The starting design was a 64-residue helical minibinder against a putative bacterial acetyltransferase.

Target sequence: MQLLRCLKVDIKNILRNGLTRLKYPLYFQRMAQVGKNVIFGRNGCIIRPEEVYLGDHVFIAANFHLSARNLHIGNYVMIGPNVVIECDDHIFHCIGRRMYEVRDERTVSGINIEDDVWIGANVTILKGVTIGEGCVIGAGSVVTKSIPPYCVAFGNPCKVYRQRFDMVDLEKHLKDVRSKYTMTNIKAMW

Starting design: MDELQRLVDAVPSGSPAALKASAERYRDRLTATLNNPDADKSPEERAGMRHVRGNVEEAIERLS

Predicted structure:
Amino acid sequence: MQLLRCLKVDIKNILRNGLTRLKYPLYFQRMAQVGKNVIFGRNGCIIRPEEVYLGDHVFIAANFHLSARNLHIGNYVMIGPNVVIECDDHIFHCIGRRMYEVRDERTVSGINIEDDVWIGANVTILKGVTIGEGCVIGAGSVVTKSIPPYCVAFGNPCKVYRQRFDMVDLEKHLKDVRSKYTMTNIKAMW
Amino acid sequence: MDELQRLVDAVPSGSPAALKASAERYRDRLTATLNNPDADKSPEERAGMRHVRGNVEEAIERLS
């Protein structure tokens, strides 16, 4: 029973990756980097595929809108439906000019979503944000600032609610997944 | 695309033998389309279909 369920999950994901390639052939040709086992839901939009870098085992559910520059998504990332990633901006503090008349022509720092991140439905992520490894972002959140690794965060603006693991469990987890982070690194970022 | 979606939808409830048979039929249809130069498919669509055929062949192997 357990082995058959694992087999069926694997089969379903292999086939859903195939579905993704049929739904989005031009995006897969244009994306800067695409790892193995990427799955996109229906009705997605990527404005600048040439600036999108995806790792392995990335799932992005339906109705996504990726309007970012230099978007990096790591490995084992799950993104819920209706997620918006928006980097484009207008300067709003230019005295004497209307906002429509002024554009920020400078390249933004982009967006980085690290490994093992789970982003809930209806989340908005703004420019210059890094969502650290192992984070859970609650549904409906607006992420305006970077979130340190292994945090559970939500809200508008999105704020850390708690750490995902206690210290003992985190240390075991980092070892078992061969994380790039150490306990010392993560504690310094909290 | 519709046939692949039906195969995906069948995975939770289908037996391994039934899933394998359905996957083999779909693989054969993909191959027939890819071997037909007059099929109305762009180069990008054909590249996607070749990728899908590889995925379907892996699924068949695992179901064997």

Binder helices 1 and 3 lay along a helical stretch of the target, covering a hydrophobic strip of I11, I14, L15, G18, L19 and L22. Target K8, D10, K12, R16 and R21 formed its charged rim. All structures and changes in binding described here were predicted by computation rather than measured. Each trial edited the best binder so far, called the parent sequence.

## Trial 1: positions 4, 52 and 55

The edits were L to F at position 4, V to K at position 52 and N to D at position 55. Binder L4 and V52 had covered the strip around target G18, while N55 hydrogen-bonded to target N17 and the I14 backbone. Once these edits were in the sequence, predicted affinity was far lower. No reliable binding mode emerged. Charges near the strip may have been costly, but no edit was isolated.

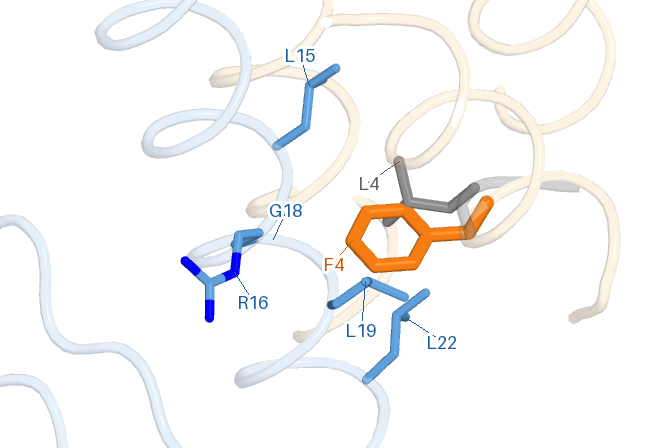
L to F at position 4, overlaid on the parent's pose, with the old side chain gray, the new one orange and target L15, R16, G18, L19 and L22 blue. Here and below, any dashes link polar atoms that lie close in one sampled model; the text follows the consensus of the predictions, so the two can differ.

## Trial 2: position 12

P to E at position 12 replaced a residue whose backbone hydrogen-bonded to target K8. The net result was essentially unaffected predicted binding. The bond persisted, presumably because it required no particular side chain.

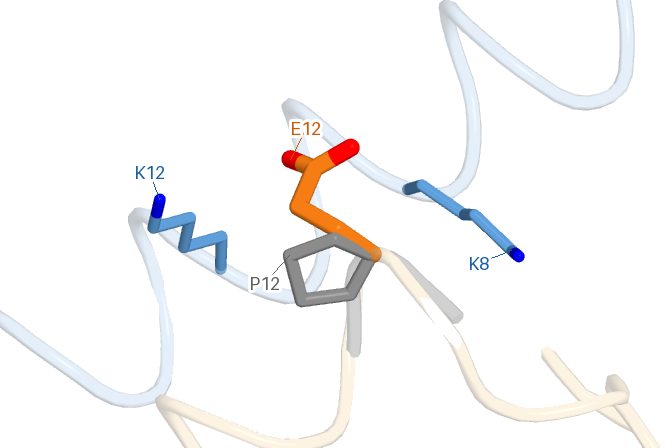
P to E at position 12, with target K8 and K12.

## Trial 3: position 11

V to D at position 11 altered a residue that rested against target K8 and K12 and bonded to K8 through its backbone. All told, the variant was predicted to bind far more weakly. The aspartate made no stable contact, and binder L7, V8 and A59 each lost one. A carboxylate probably fitted poorly at the strip's edge, despite the nearby lysines.

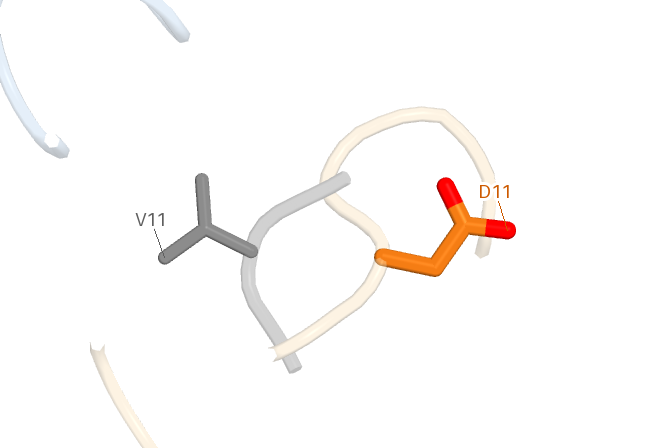
V to D at position 11, with the parent overlaid on the new pose and no target residue near enough to draw.

## Trial 4: position 52

V to I at position 52 enlarged a helix 3 side chain touching target G18 and L22. Relative to the parent sequence, modelled affinity was lowered. Isoleucine kept both contacts, but binder M1 lost target L19 and binder E44 lost target L26. The extra bulk may have held the helices slightly apart.

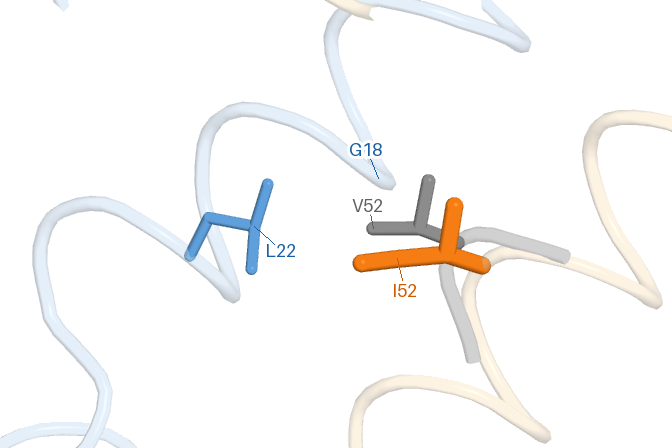
V to I at position 52, with target G18 and L22.

## Trial 5: position 17

A to E at position 17 changed a helix 2 residue without persistent target contact. The resulting sequence was predicted to bind about as tightly as before. The glutamate also stayed clear of the target, which likely explained the tolerance.

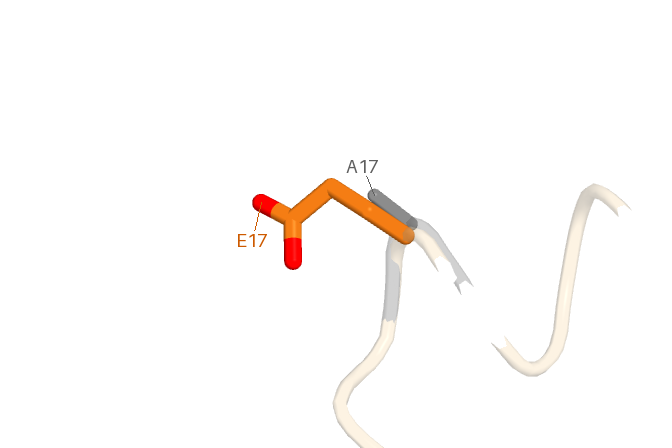
A to E at position 17, with no target residue near enough to draw.

## Trial 6: position 11

V to T at position 11 introduced a hydroxyl where valine had met target K8 and K12. In the calculations, the edit appeared neutral. Threonine touched target K8, I11 and K12, though without the backbone hydrogen bond. Its valine-like shape probably preserved the fit.

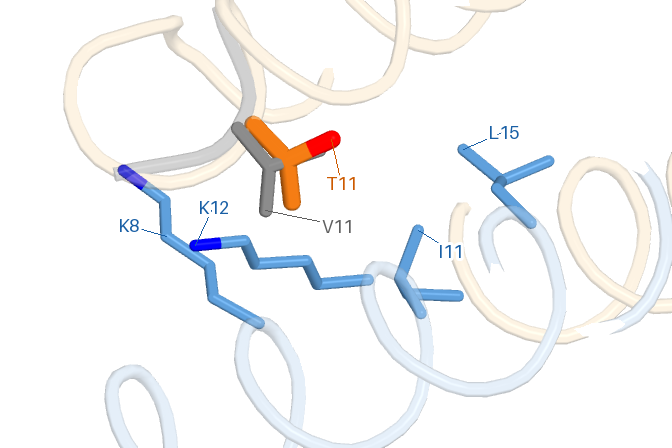
V to T at position 11, with target K8, I11, K12 and L15.

## Trial 7: positions 7, 11 and 14

This trial combined L to F at position 7, V to P at position 11 and G to F at position 14. Binder L7 had touched target L15, and the other two had made backbone hydrogen bonds to target K8. With these edits in place, expected affinity was far lower. The binder could not be placed reliably. Proline in helix 1 or loss of the loop glycine may have distorted the backbone, but the effects were not separated.

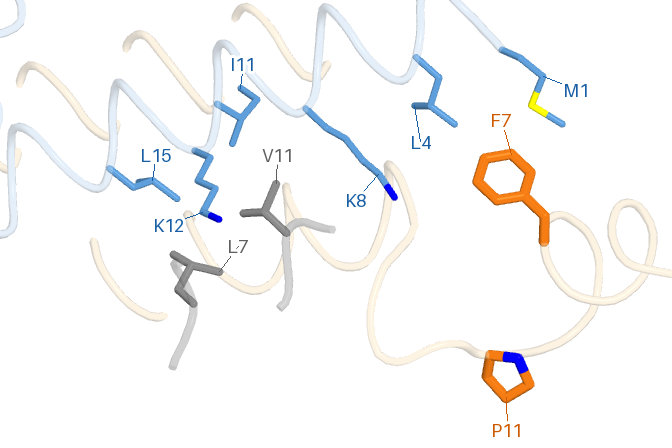
V to P at position 11 and L to F at position 7, overlaid on the parent's pose, with target residues including K8, I11, K12 and L15.

## Trial 8: position 5

Q to F at position 5 removed a helix 1 glutamine that touched target L19 and hydrogen-bonded to target R42. The upshot was poorer predicted binding. Phenylalanine only grazed L19, the hydrogen bond disappeared, and binder M1 lost target L19 and K23. This peripheral site may have preferred a polar residue.

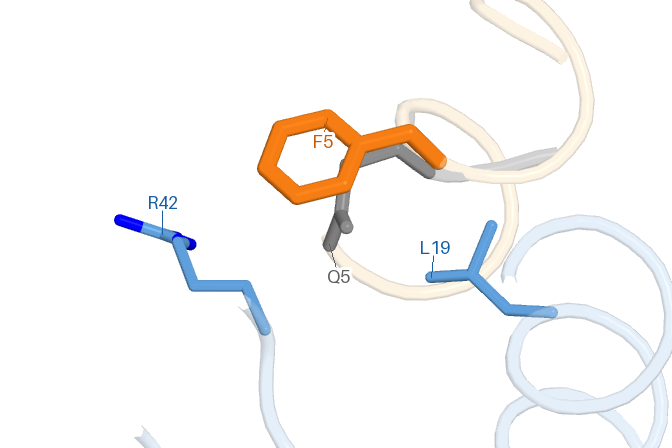
Q to F at position 5, with target L19 and R42.

## Trial 9: position 55

N to F at position 55 replaced the helix 3 asparagine that hydrogen-bonded to target N17 and the I14 backbone. Overall, the variant was predicted to bind more strongly, and it became the parent sequence. The ring spanned target I14, N17, G18 and R21, probably filling the hollow left by the glycine's missing side chain. Among other shifts, binder E44 gained a backbone hydrogen bond to target Q29, and binder H51 lost its bond to N17.

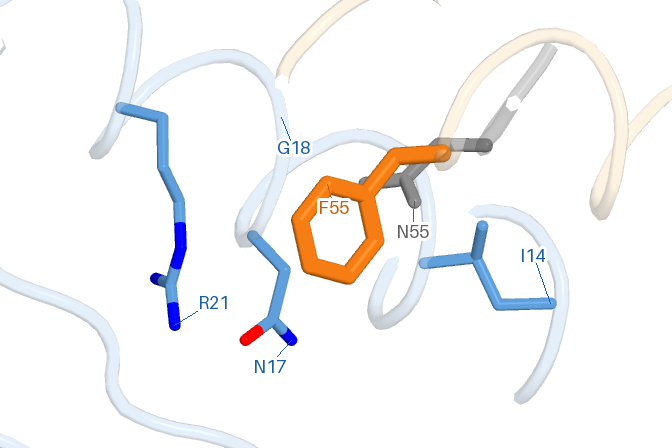
N to F at position 55, with target I14, N17, G18 and R21.

## Trial 10: position 5

Q to M at position 5 changed a residue that now only brushed target L19 and K23. Compared with the parent sequence, computed affinity was sharply lowered. Methionine settled against L19, binder L4 shifted from target L22 to L15, and the bond to target Q29 was lost. Polarity again seemed preferred, although the contacts did not explain so large a drop.

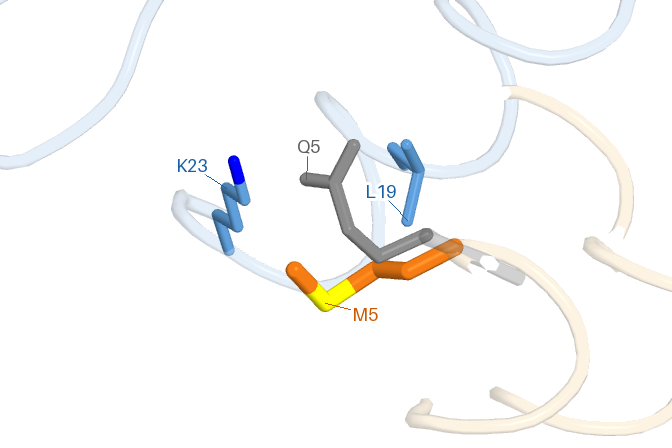
Q to M at position 5, with target L19 and K23.

## Trial 11: positions 7, 44 and 51

The edits were L to I at position 7, E to Q at position 44 and H to L at position 51. The first had touched target L15, the second L26 and Q29, and the third R21. The edited sequence bound with roughly unchanged predicted tightness and was not retained. Contact with L15 became marginal, but the L26 and R21 contacts and the Q29 backbone bond survived, which may have sufficed.

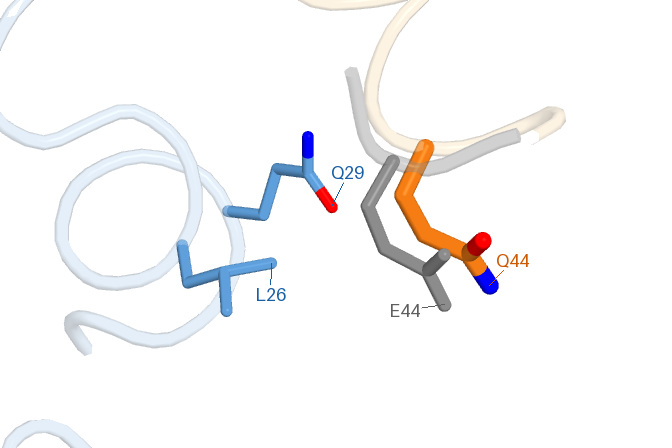
E to Q at position 44, with target L26 and Q29.

## Trial 12: position 11

V to Q at position 11 lengthened a side chain then nestled among target K8, I11 and K12. According to the prediction, the edit severely compromised binding. No dependable arrangement of the complex was found. A longer polar side chain probably could not mimic valine as threonine had.

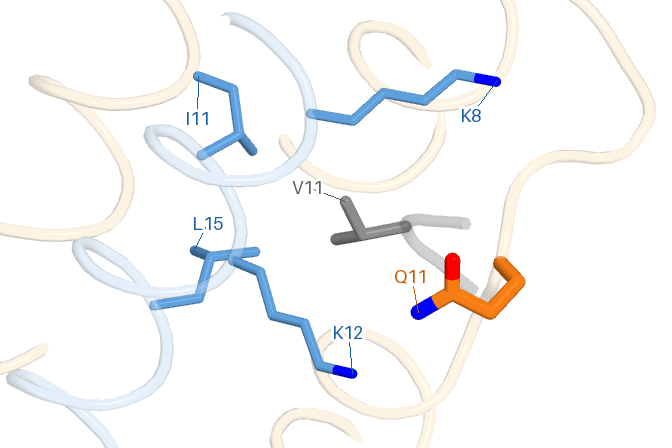
V to Q at position 11, with target K8, I11, K12 and L15.

## Trial 13: position 12

P to E at position 12 recurred in the newer parent sequence, where the proline backbone still bonded to target K8. With the edit present, predicted affinity was about the same. The bond again held, suggesting that the side chain mattered little. Binder R62 reached target L7, while binder V11 lost target I11.

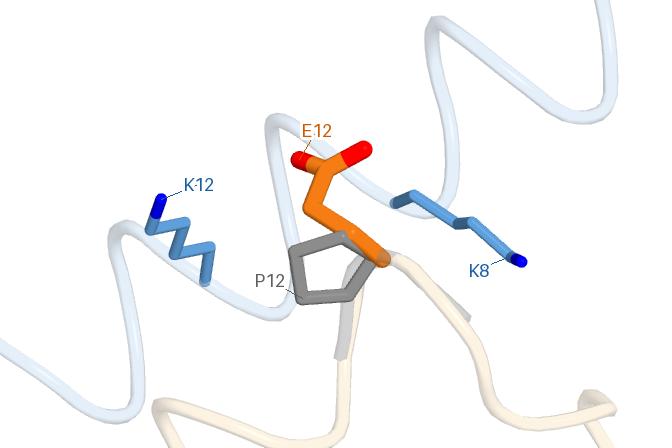
P to E at position 12, with target K8 and K12.

## Trial 14: position 13

S to N at position 13 altered a residue at the end of helix 1 that skimmed target K8. On balance, modelled binding was unaffected. Asparagine made equally faint contact, probably too little to matter.

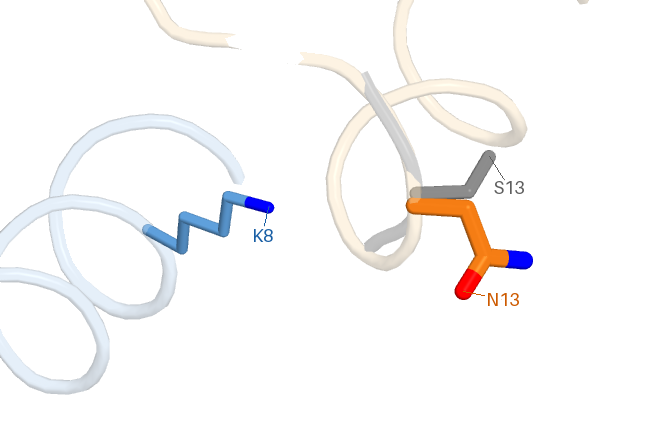
S to N at position 13, with target K8.

## Trial 15: positions 11, 58 and 59

This trial joined V to I at position 11, E to V at position 58 and A to L at position 59. Binder V11 had touched target K8, I11 and K12, while binder E58 and A59 met target I14 and L15, respectively. Altogether, the variant was expected to bind far more weakly. Its placement was uncertain. Larger residues at positions 11 and 59 may have crowded the interface, but no single edit could be blamed.

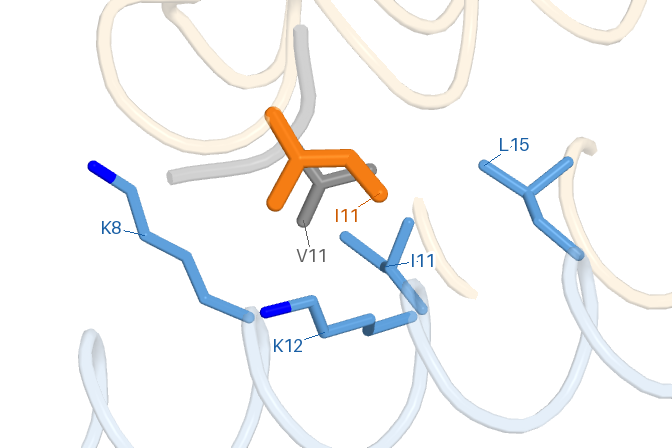
V to I at position 11, with target K8, I11, K12 and L15.

## Trial 16: positions 8, 51 and 52

The edits were V to I at position 8, H to E at position 51 and V to A at position 52. The first had contacted target K12, L15 and R16, the second R21, and the third R21 and L22. Relative to the parent sequence, predicted affinity was greatly raised, and all three edits were carried forward.

Binder I8 additionally reached target L19, E51 formed a salt bridge with target R21, and A52 sat against target G18 and L22. Binder M49 also gained target L22. Wider hydrophobic coverage, charge pairing and a closer fit could each have contributed, but their shares were unresolved.

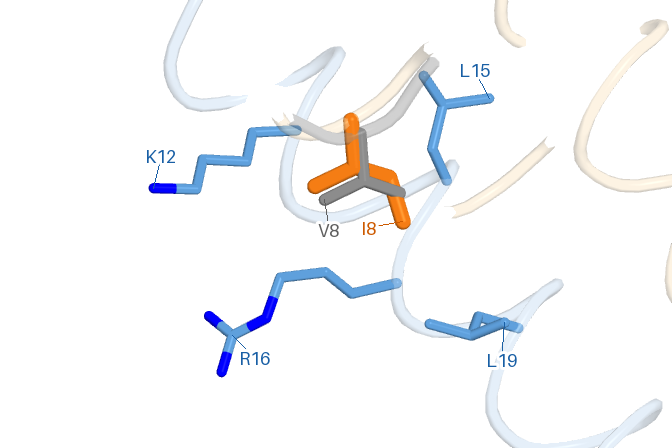
V to I at position 8, with target K12, L15, R16 and L19.

## Trial 17: positions 4, 11 and 45

This trial combined L to I at position 4, V to W at position 11 and E to M at position 45. The first had covered target L15, G18 and L19, the second had engaged K8, and the third had grazed P25. The resulting sequence was predicted to bind more loosely. Binder I4 traded target L15 for L22, W11 spread over target K8, I11 and K12, and M45 leaned on target P25. The added contacts did not explain the decline, though tryptophan may have been too bulky.

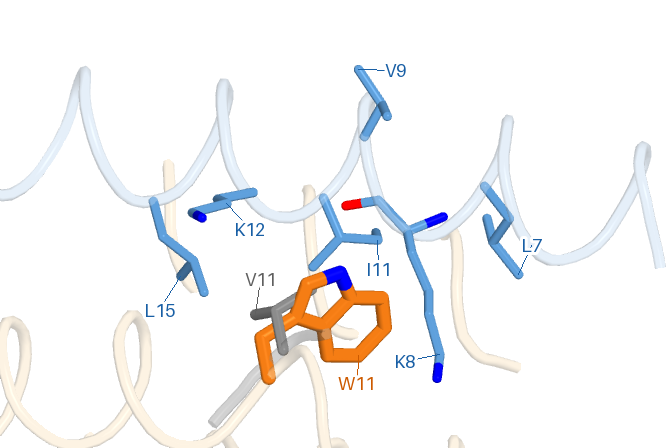
V to W at position 11, with target L7, K8, V9, I11, K12 and L15.

## The best design and the target's preferences

The best design came from trial 16 and carried I8, E51, A52 and F55. It was predicted to bind far more strongly than the starting design, with a confidently modelled interface.

Final design: MDELQRLIDAVPSGSPAALKASAERYRDRLTATLNNPDADKSPEERAGMREARGFVEEAIERLS

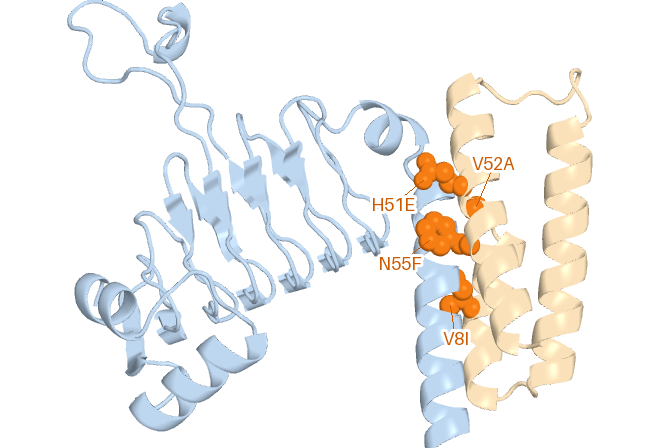
The final complex, with the target pale blue, the binder pale orange and side chains that differ from the start as orange spheres.

The predictions favored covering the target's strip with hydrophobic binder residues: L4, L7 and I8 from helix 1, and A52, F55, A59 and L63 from helix 3. An aromatic ring at position 55, over target G18, was the only gain traced to a single edit. Isoleucine at 8, glutamate at 51 and alanine at 52 were favored as a set. At the rim, binder E51 and R62 paired with target R21 and D10, while the binder backbone at positions 11, 12 and 14 held target K8.

The predictions also favored a compact, uncharged valine or threonine at binder position 11, and tolerated the edits tried at 12, 13 and 17. They disfavored aspartate or glutamine at 11, hydrophobic replacements for glutamine at 5, and added bulk at 52.